# Fitting an antibody Fv to a BrnT family toxin

A single tyrosine sits in this binding site, on a strand of the target, a bacterial BrnT family toxin. With a nearby phenylalanine and isoleucine, it forms a largely nonpolar patch. All structures and binding effects described here are computed, and none has been measured.

Target sequence: MFPSEEFDWDAGNRNKNWDKHGVSDKEAEQVFTNIPLVTSKDVKHSTAEKRYKCLGQTQQGRLLFVSFTIRNNKIRVISARDQDKKERSMYGKEIKKTS

Starting Fv: VH: EVQLQQSGAELVKPGASVKLSCTASGFTSTDNISHWVKQRPEQGLEWIGRIMELINFIKYDPKFQGKATITADTSSNTAYLQLSSLTSEDTAVYYCARDSVGLYWGQGTTLTVSS VL: DIVLTQSQKFMSTSVGDRVSVTCKASQNIGTQLAWYQQKPGQSPKALIYSATNRMSGVPDRFTGSGSGTDFTLTISNVQSEDLAEYFCQQYYSYPFTFGGGTKLEIK

Computed backbone of the complex, before any changes:
């Protein structure tokens, strides 16, 4: 699976989001090569290591929130979950702009 | 409407370097990912790489490692492609494209490398 | 790298006809495929994303279909302004890759 080369998966984060949120590692990866993708800095959680967050969708159209950092020149997923109501409202506006 | 305005045509000598620019204008785009694509008549379209501009996170096609350097200036909504050690093989039209897929394209910049 | 093959390099048609441009991927890419139109002297313009979704402003005579490895761009009721080269592009994995293109001539 070629997308995995761009992601930093190890025992510390592999399957974590499946266990917590029912989001597979592959679903989290798909967000980064699908449209639209809304990225922002996560100022609240950016202390010793810069954190980022994004809103996107999977290939099947599942709307996700993903928090991540960059490690070893790869994307390290910290958390991936379904978008909440506020996030879906904002993200829905971005989908309409594309279509 | 997002519009991508690229810098003008370049005529350069072999061995030199060149820096091409691509400025996004228009209305809100939340995708701050810029791609660079090379087009030659007989070789088609080749993806060079992309930058996630907000986080300065860059990926290249391995074929362009060492040839291409992608940077961005988020304050001016401008992405850059620098090409080094130019040869005749670098003669091409270079496009920038925007969003995570690369669906919105600039007008292209023609680079001619000639002795 | 994922290879996209457009087996027809050239196609000739007449105004009002229906034509299909094919694209075959070297591996399953799901629906992460886009179609572009490049008219002579112009930059590429996206027509279709996610295999089937038309970009805003693209006439409904342009239809994308397929998933997995076999994809088709169908142009119904071809118009003279459809004279262009058509490319597929995958965005399933880096590096992103393009098909070799199909040049459509209108008689």
């Amino acid at each position: 699976m070629f997308p995995s080369e761009e992601f930093d998966w190890d025992a510390g984060n592999r399957n974590k989001n499946w266990d917590k949120h029912g989001v597979s590692d592959k679903e989290a990866e798909q967000v980064f090569t699908n449209i639209p993708l809304v990225t922002s800095k996560d100022v609240k959680h950016s202390t010793a290591e810069k954190r980022y967050k994004c809103l996107g969708q999977t290939q099947q159209g599942r709307l996700l929130f993903v928090s991540f950092t960059i490690r070893n020149n790869k994307i390290r997923v910290i958390s991936a979950r379904d978008q909440d109501k506020k996030e879906r409202s904002m993200y829905g506006k971005e989908i309409k702009k594309t279509s | 409407e997002v519009q991508l305005q690229q810098s003008g045509a370049e005529l350069v000598k072999p061995g030199a370097s060149v820096k091409l620019s691509c400025t996004a204008s228009g209305f809100t785009s939340t995708d701050n990912i810029s791609h660079w694509v090379k087009q030659r008549p007989e070789q088609g379209l080749e993806w060079i790489g992309r930058i996630m501009e907000l986080i300065n996170f860059i990926k290249y096609d391995p074929k362009f490692q060492g040839k291409a350097t992608i940077t961005a200036d988020t304050s001016s909504n401008t992405a850059y492609l620098q090409l080094s050690s130019l040869t005749s093989e670098d003669t091409a039209v270079y496009y920038c494209a925007r969003d995570s897929v690369g669906l919105y394209w600039g007008q292209g910049t023609t680079l001619t490398v000639s002795s | 790298d994922i290879v996209l093959t457009q087996s027809q390099k050239f196609m000739s048609t007449s105004v009002g006809d229906r034509v299909s441009v094919t694209c075959k991927a070297s591996q399953n890419i799901g629906t992460q495929l886009a179609w572009y139109q490049q008219k002579p002297g112009q930059s590429p313009k996206a027509l279709i994303y996610s295999a089937t979704n038309r970009m805003s402003g693209v006439p409904d005579r342009f239809t994308g279909s397929g998933s997995g490895t076999d994809f088709t761009l169908t142009i119904s009721n071809v118009q003279s302004e459809d004279l262009a080269e058509y490319f597929c592009q995958q965005y399933y994995s880096y590096p992103f890759t393009f098909g070799g293109g199909t040049k459509l001539e209108i008689k």

HC and LC mark the binder's heavy and light chains, each numbered sequentially rather than by an antibody scheme. At the start, CDR-H2 covers that patch (target Tyr52, Phe68 and Ile70), while CDR-H3 and the LC meet the target around Thr33 to Leu37.

## Design 1: LC p.Tyr91Leu/p.Tyr94Phe

Both positions are in CDR-L3. LC Tyr91 grazes target Thr33 and Asn34, and LC Tyr94 rests against target Glu6 and Thr33. The pair is predicted to make a looser binder than the starting Fv, which stays the best design so far.

LC Leu91 finds no stable partner, LC Phe94 keeps only target Glu6, and LC Gln32 loses its hydrogen bond to the target Thr33 backbone. Support around that threonine seems to weaken, but this design cannot separate the two substitutions.

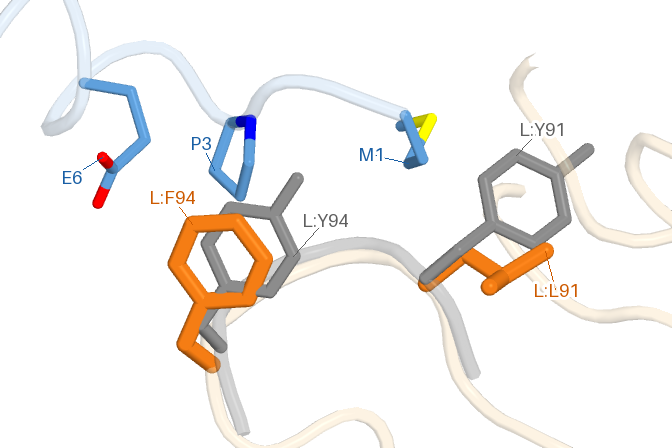
LC p.Tyr91Leu/p.Tyr94Phe near target Met1, Pro3 and Glu6, with the old binder overlaid on the new pose, old side chains gray, new ones orange and target residues blue. Dashes in these pictures mark polar contacts in a single prediction; only those that persist from model to model count as bonds in the text.

## Design 2: LC p.Gln27Asn/p.Thr31Gln

In CDR-L1, LC Gln27 has no lasting target contact and LC Thr31 only brushes target Gln59. Swapping in both is predicted to leave an about equally good binder, so neither is kept.

LC Asn27 stays unengaged, while the longer LC Gln31 settles against target Gln59. LC Tyr92 picks up target Phe2 and a hydrogen bond to Lys26, but LC Tyr94 lets go of target Thr33. The gains and the loss may cancel.

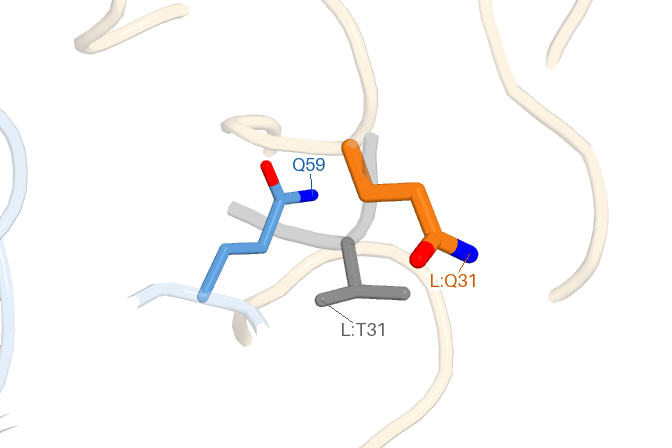
LC p.Thr31Gln beside target Gln59.

## Design 3: LC p.Tyr49Ser

LC Tyr49 is a framework residue lying against target Ile35. Computed against the best design so far, serine is negative for binding and is dropped.

LC Ser49 only skims target Met1, and LC Gln32 loses its hydrogen bonds to target Thr33. A serine is probably too small to replace the ring as a cover for the isoleucine.

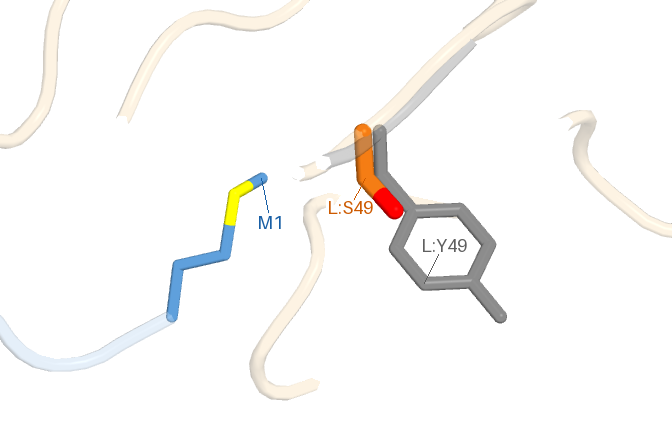
LC p.Tyr49Ser near target Met1, with the old binder overlaid on the new pose.

## Design 4: HC p.Ile55Arg

HC Ile55, in CDR-H2, nestles among target Tyr52, Phe68 and Ile70. The arginine variant is predicted to bind far less strongly and is discarded.

The model cannot place this binder reliably, so there are no new contacts to interpret. A plausible cause is that a long, charged side chain is costly to bury against a nonpolar patch.

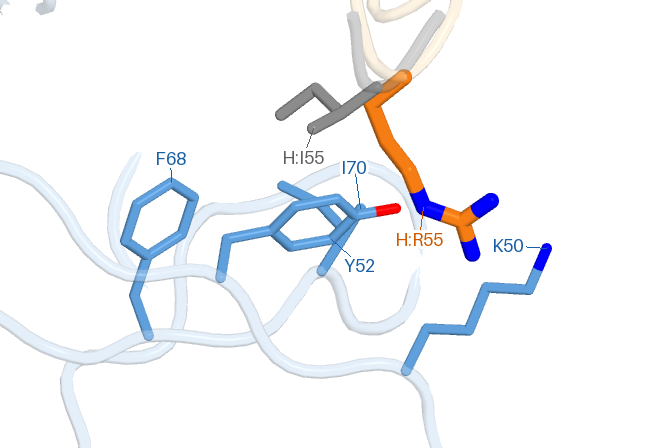
HC p.Ile55Arg with target Lys50, Tyr52, Phe68 and Ile70.

## Design 5: HC p.Ser100Thr

HC Ser100, in CDR-H3, hydrogen-bonds to the target Asn34 backbone and touches target Leu37. The variant's predicted affinity comes out behind, so serine stays.

The binder moves, and HC Thr100 makes a backbone-to-backbone hydrogen bond with target Leu37 instead. HC Arg50 gains a salt bridge to target Glu5, but HC Leu54 leaves target Thr39 and HC Ile55 leaves target Ile70. Threonine retains a hydroxyl, so its extra methyl group may be the difficulty.

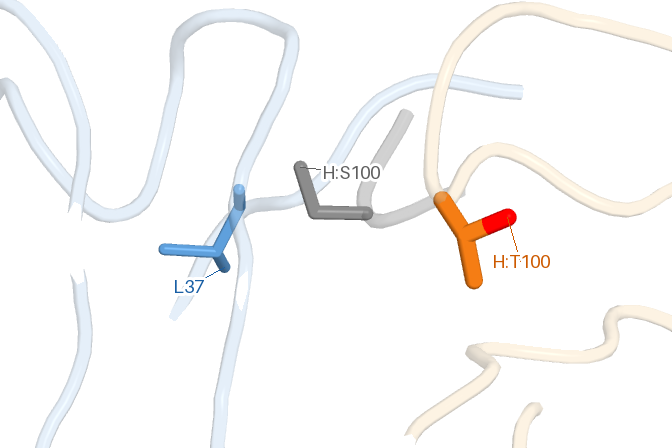
HC p.Ser100Thr by target Leu37, with the old binder overlaid on the new pose.

## Design 6: LC p.Ile29Leu

LC Ile29, in CDR-L1, hydrogen-bonds to target Gln59 through its own backbone. Leucine is expected to make the binder neither tighter nor looser, and is not adopted.

The same bond persists, as you would expect when similar side chains are exchanged and the main chain makes the contact.

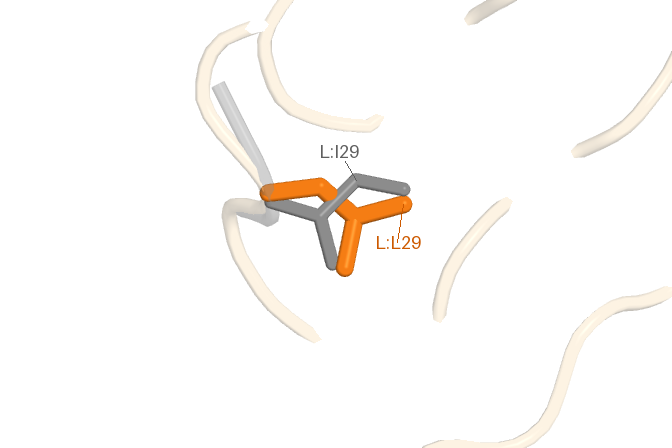
LC p.Ile29Leu, with no target residue near enough to draw.

## Design 7: LC p.Tyr49Pro

This again replaces the LC ring that covers target Ile35. Swapping in proline is expected to leave a weaker binder, so tyrosine remains.

LC Pro49 holds no consistent contact with the target. Proline may also strain the local backbone, but the missing ring is the simpler explanation, since it fits serine too.

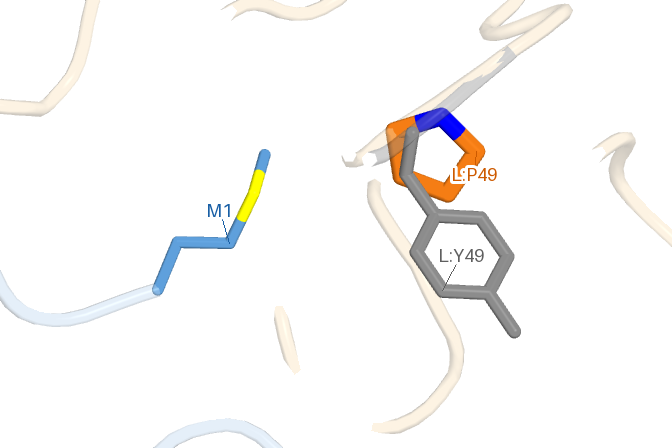
LC p.Tyr49Pro near target Met1, with the old binder overlaid on the new pose.

## Design 8: HC p.Ser100Phe/LC p.Gln32Asn

HC Ser100 engages target Asn34 and Leu37. LC Gln32, in CDR-L1, hydrogen-bonds to target Gln59 and to both the side chain and backbone of target Thr33. The computed outcome is negative for binding, and the pair is set aside.

In a rearranged complex, HC Phe100 leans on target Phe32 and Thr33, while LC Asn32 merely grazes target Phe2 and Pro3. HC Val101 also loses target Ile35. Both substituted positions give up their hydrogen bonds, so either could be responsible.

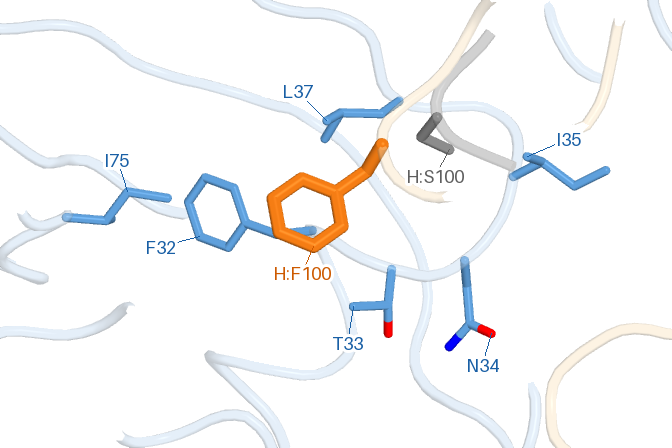
HC p.Ser100Phe among target Phe32, Thr33, Asn34, Ile35, Leu37 and Ile75.

## Design 9: LC p.Tyr94Phe

Here LC Tyr94, which touches target Glu6 and Thr33, loses its hydroxyl with no accompanying substitution. The variant is predicted to bind more strongly, and it becomes the best design so far.

LC Phe94 keeps target Thr33 and releases Glu6. HC Ile33 now meets target Leu37, HC Leu103 meets target Ile35, and HC Arg50 hydrogen-bonds to the target Phe32 backbone. The hydroxyl had no hydrogen bond to the target, so removing it may allow closer seating. This also points to LC p.Tyr91Leu as the liability in design 1, at least in that combination.

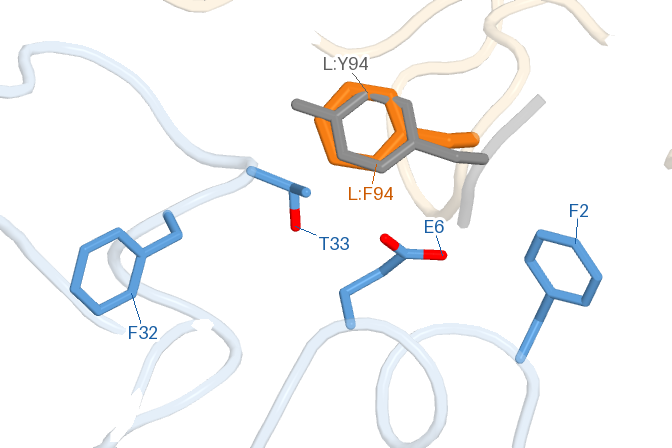
LC p.Tyr94Phe with target Phe2, Glu6, Phe32 and Thr33.

## Design 10: HC p.Leu103Phe/p.Tyr104Ser

In CDR-H3, HC Leu103 sits against target Ile35, and HC Tyr104 lightly touches target Lys97 and Thr98. Set against the best design so far, predicted affinity comes out behind, and neither substitution is kept.

HC Phe103 still reaches target Ile35, but HC Ser104 is disengaged. As the binder repositions, HC Ser100 loses target Asn34 and Leu37, and HC Phe57 loses target Ile70. Either size change could be reshaping the loop.

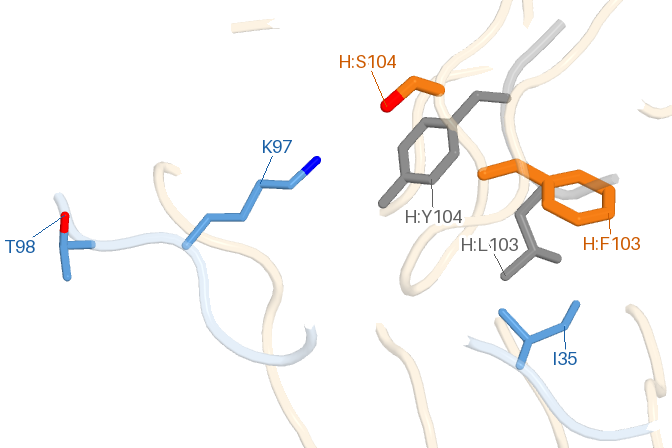
HC p.Leu103Phe/p.Tyr104Ser near target Ile35, Lys97 and Thr98.

## Design 11: LC p.Gln32Asn

LC Gln32 bridges target Thr33 and Gln59 with hydrogen bonds. Shortening it by one methylene is expected to make a looser binder, so glutamine stays.

LC Asn32 bonds only to target Gln59. LC Ile29 loses its backbone bond to that residue, and HC Asp99 and Leu103 come away from target Ile35. The amide is unchanged, so reach is probably what matters.

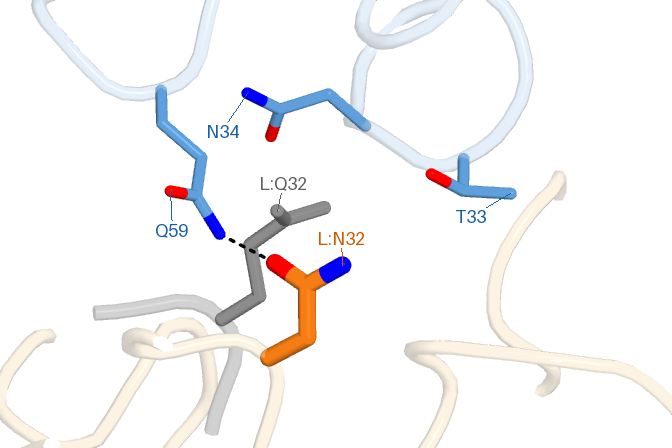
LC p.Gln32Asn with target Thr33, Asn34 and Gln59.

## Design 12: HC p.Ile55Val/LC p.Met55Leu

HC Ile55 occupies the patch of target Tyr52, Phe68 and Ile70, while LC Met55, in CDR-L2, just brushes target Thr98. Swapping in both is predicted to leave a stronger binder. They join LC p.Tyr94Phe in the new best design so far.

HC Val55 keeps the whole patch, and LC Leu55 grazes target Ile35. The binder reseats toward the target's N-terminus: HC Ile33 trades target Leu37 for Phe2, and HC Arg50 trades target Phe32 for Phe2 and the Met1 backbone. The smaller valine may leave room for this move, but neither substitution is tested alone.

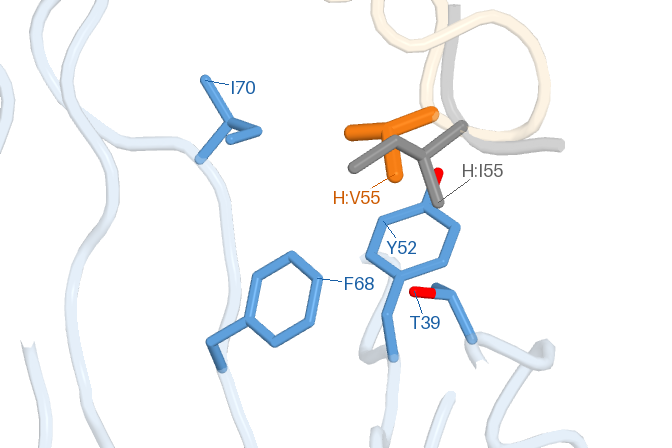
HC p.Ile55Val with target Thr39, Tyr52, Phe68 and Ile70.

## Design 13: HC p.Asp31Glu/p.Phe57His

HC Asp31, in CDR-H1, shares a main-chain hydrogen bond with target Leu37. HC Phe57, in CDR-H2, spans target Glu6, Ile70, Asn73, Lys74 and Ile75. The computed outcome is negative for binding, and both are dropped.

HC Glu31 lands close to the like-charged target Glu94. HC His57 loses target Glu6 but keeps the rest and adds a bond to the Asn73 backbone. The binder slides, taking HC Ile33 and Arg50 off the target's N-terminus. Charge repulsion and the more polar ring are both plausible costs.

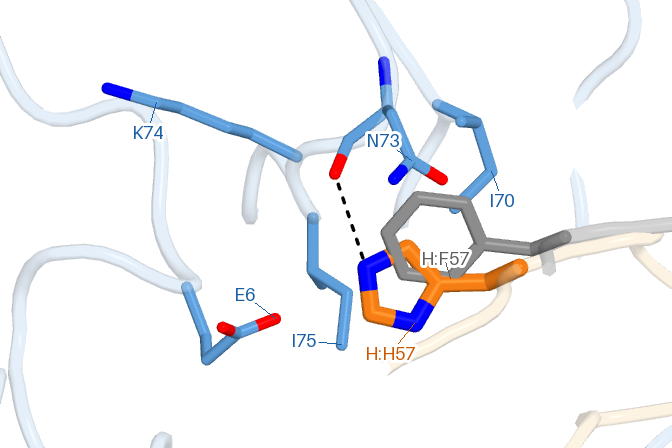
HC p.Phe57His with target Glu6, Ile70, Asn73, Lys74 and Ile75.

## Design 14: LC p.Tyr49Asn/p.Phe94Tyr

LC Tyr49 now lies against target Asn34, and LC Phe94 against target Pro3, Glu5 and Glu6. This variant is predicted to bind far less strongly and is not carried forward.

LC Asn49 touches target Phe2, and LC Tyr94 hydrogen-bonds to target Glu5 and the Ser4 backbone. New salt bridges form in an altered orientation, but HC Ile33 and Arg50 lose target Phe2. Earlier single substitutions favor tyrosine at LC 49 and phenylalanine at LC 94, so both may contribute.

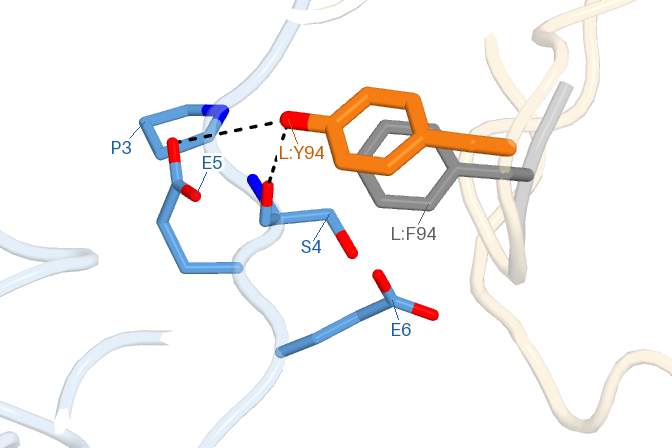
LC p.Phe94Tyr with target Pro3, Ser4, Glu5 and Glu6.

## Design 15: HC p.Thr30Arg/p.Arg50Met

HC Thr30, in CDR-H1, now only skims target Leu37 and Glu94. HC Arg50, in CDR-H2, bonds to the target Met1 backbone, lies against Phe2 and forms a salt bridge with Glu6. Predicted affinity comes out far behind, and the best design so far stands.

HC Arg30 touches target Val38, and HC Met50 has no stable partner. The binder shifts, with HC Ile33 and Met52 leaving target Phe2. Methionine cannot replace arginine's polar interactions, which makes it the likelier cause, though it is not isolated.

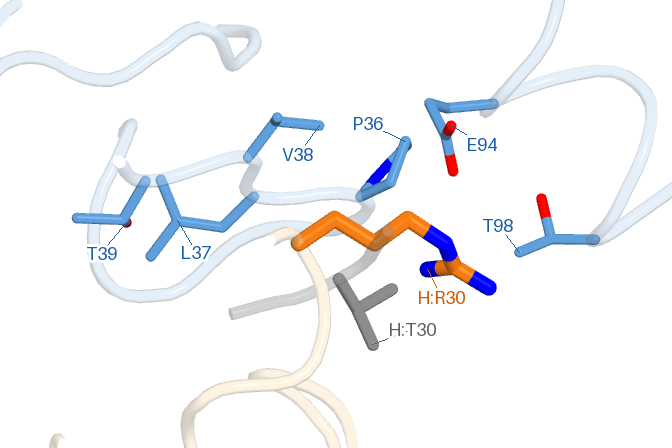
HC p.Thr30Arg with target Pro36, Leu37, Val38, Thr39, Glu94 and Thr98.

## The resulting Fv

Design 12 is the best overall, carrying HC p.Ile55Val and LC p.Met55Leu/p.Tyr94Phe. It is predicted to bind far better than the start, with a confidently modelled interface.

Final sequence: VH: EVQLQQSGAELVKPGASVKLSCTASGFTSTDNISHWVKQRPEQGLEWIGRIMELVNFIKYDPKFQGKATITADTSSNTAYLQLSSLTSEDTAVYYCARDSVGLYWGQGTTLTVSS VL: DIVLTQSQKFMSTSVGDRVSVTCKASQNIGTQLAWYQQKPGQSPKALIYSATNRLSGVPDRFTGSGSGTDFTLTISNVQSEDLAEYFCQQYYSFPFTFGGGTKLEIK

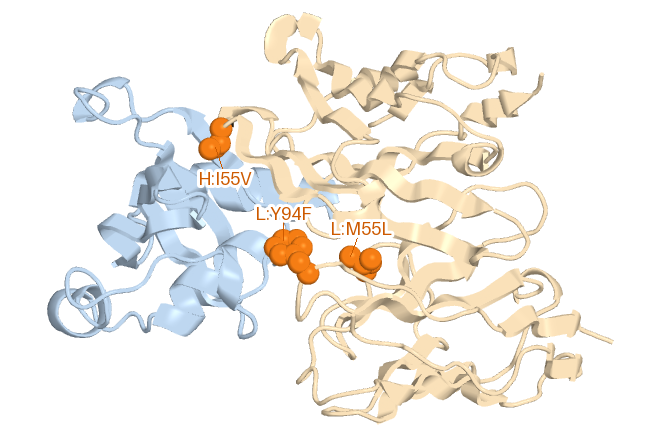
The final complex, with the target pale blue, the binder pale orange and side chains that differ from the start as orange spheres.

## What this target wants

The predictions favor a compact nonpolar side chain at HC 55 against target Tyr52, Phe68 and Ile70, with HC Phe57 alongside. At the target's N-terminus, they favor HC Ile33, Arg50 and Met52 around Phe2, the arginine also pairing with Glu6, and aromatic rings at LC 91, 94 and 96. LC 94 does better as phenylalanine than tyrosine.

They also favor a small serine at HC 100 and the tyrosine at LC 49. Glutamine outperforms asparagine at LC 32, although its hydrogen bonds belong to the earlier orientation. The conservative changes tried at LC 27, 29 and 31 make little predicted difference.

The models argue against arginine at HC 55, extra bulk at HC 100 and small residues at LC 49. More tentatively, they disfavor removing HC Arg50 or extending an acid toward target Glu94. New hydrogen bonds and salt bridges do not rescue predicted binding in the designs here that also lose established nonpolar contacts.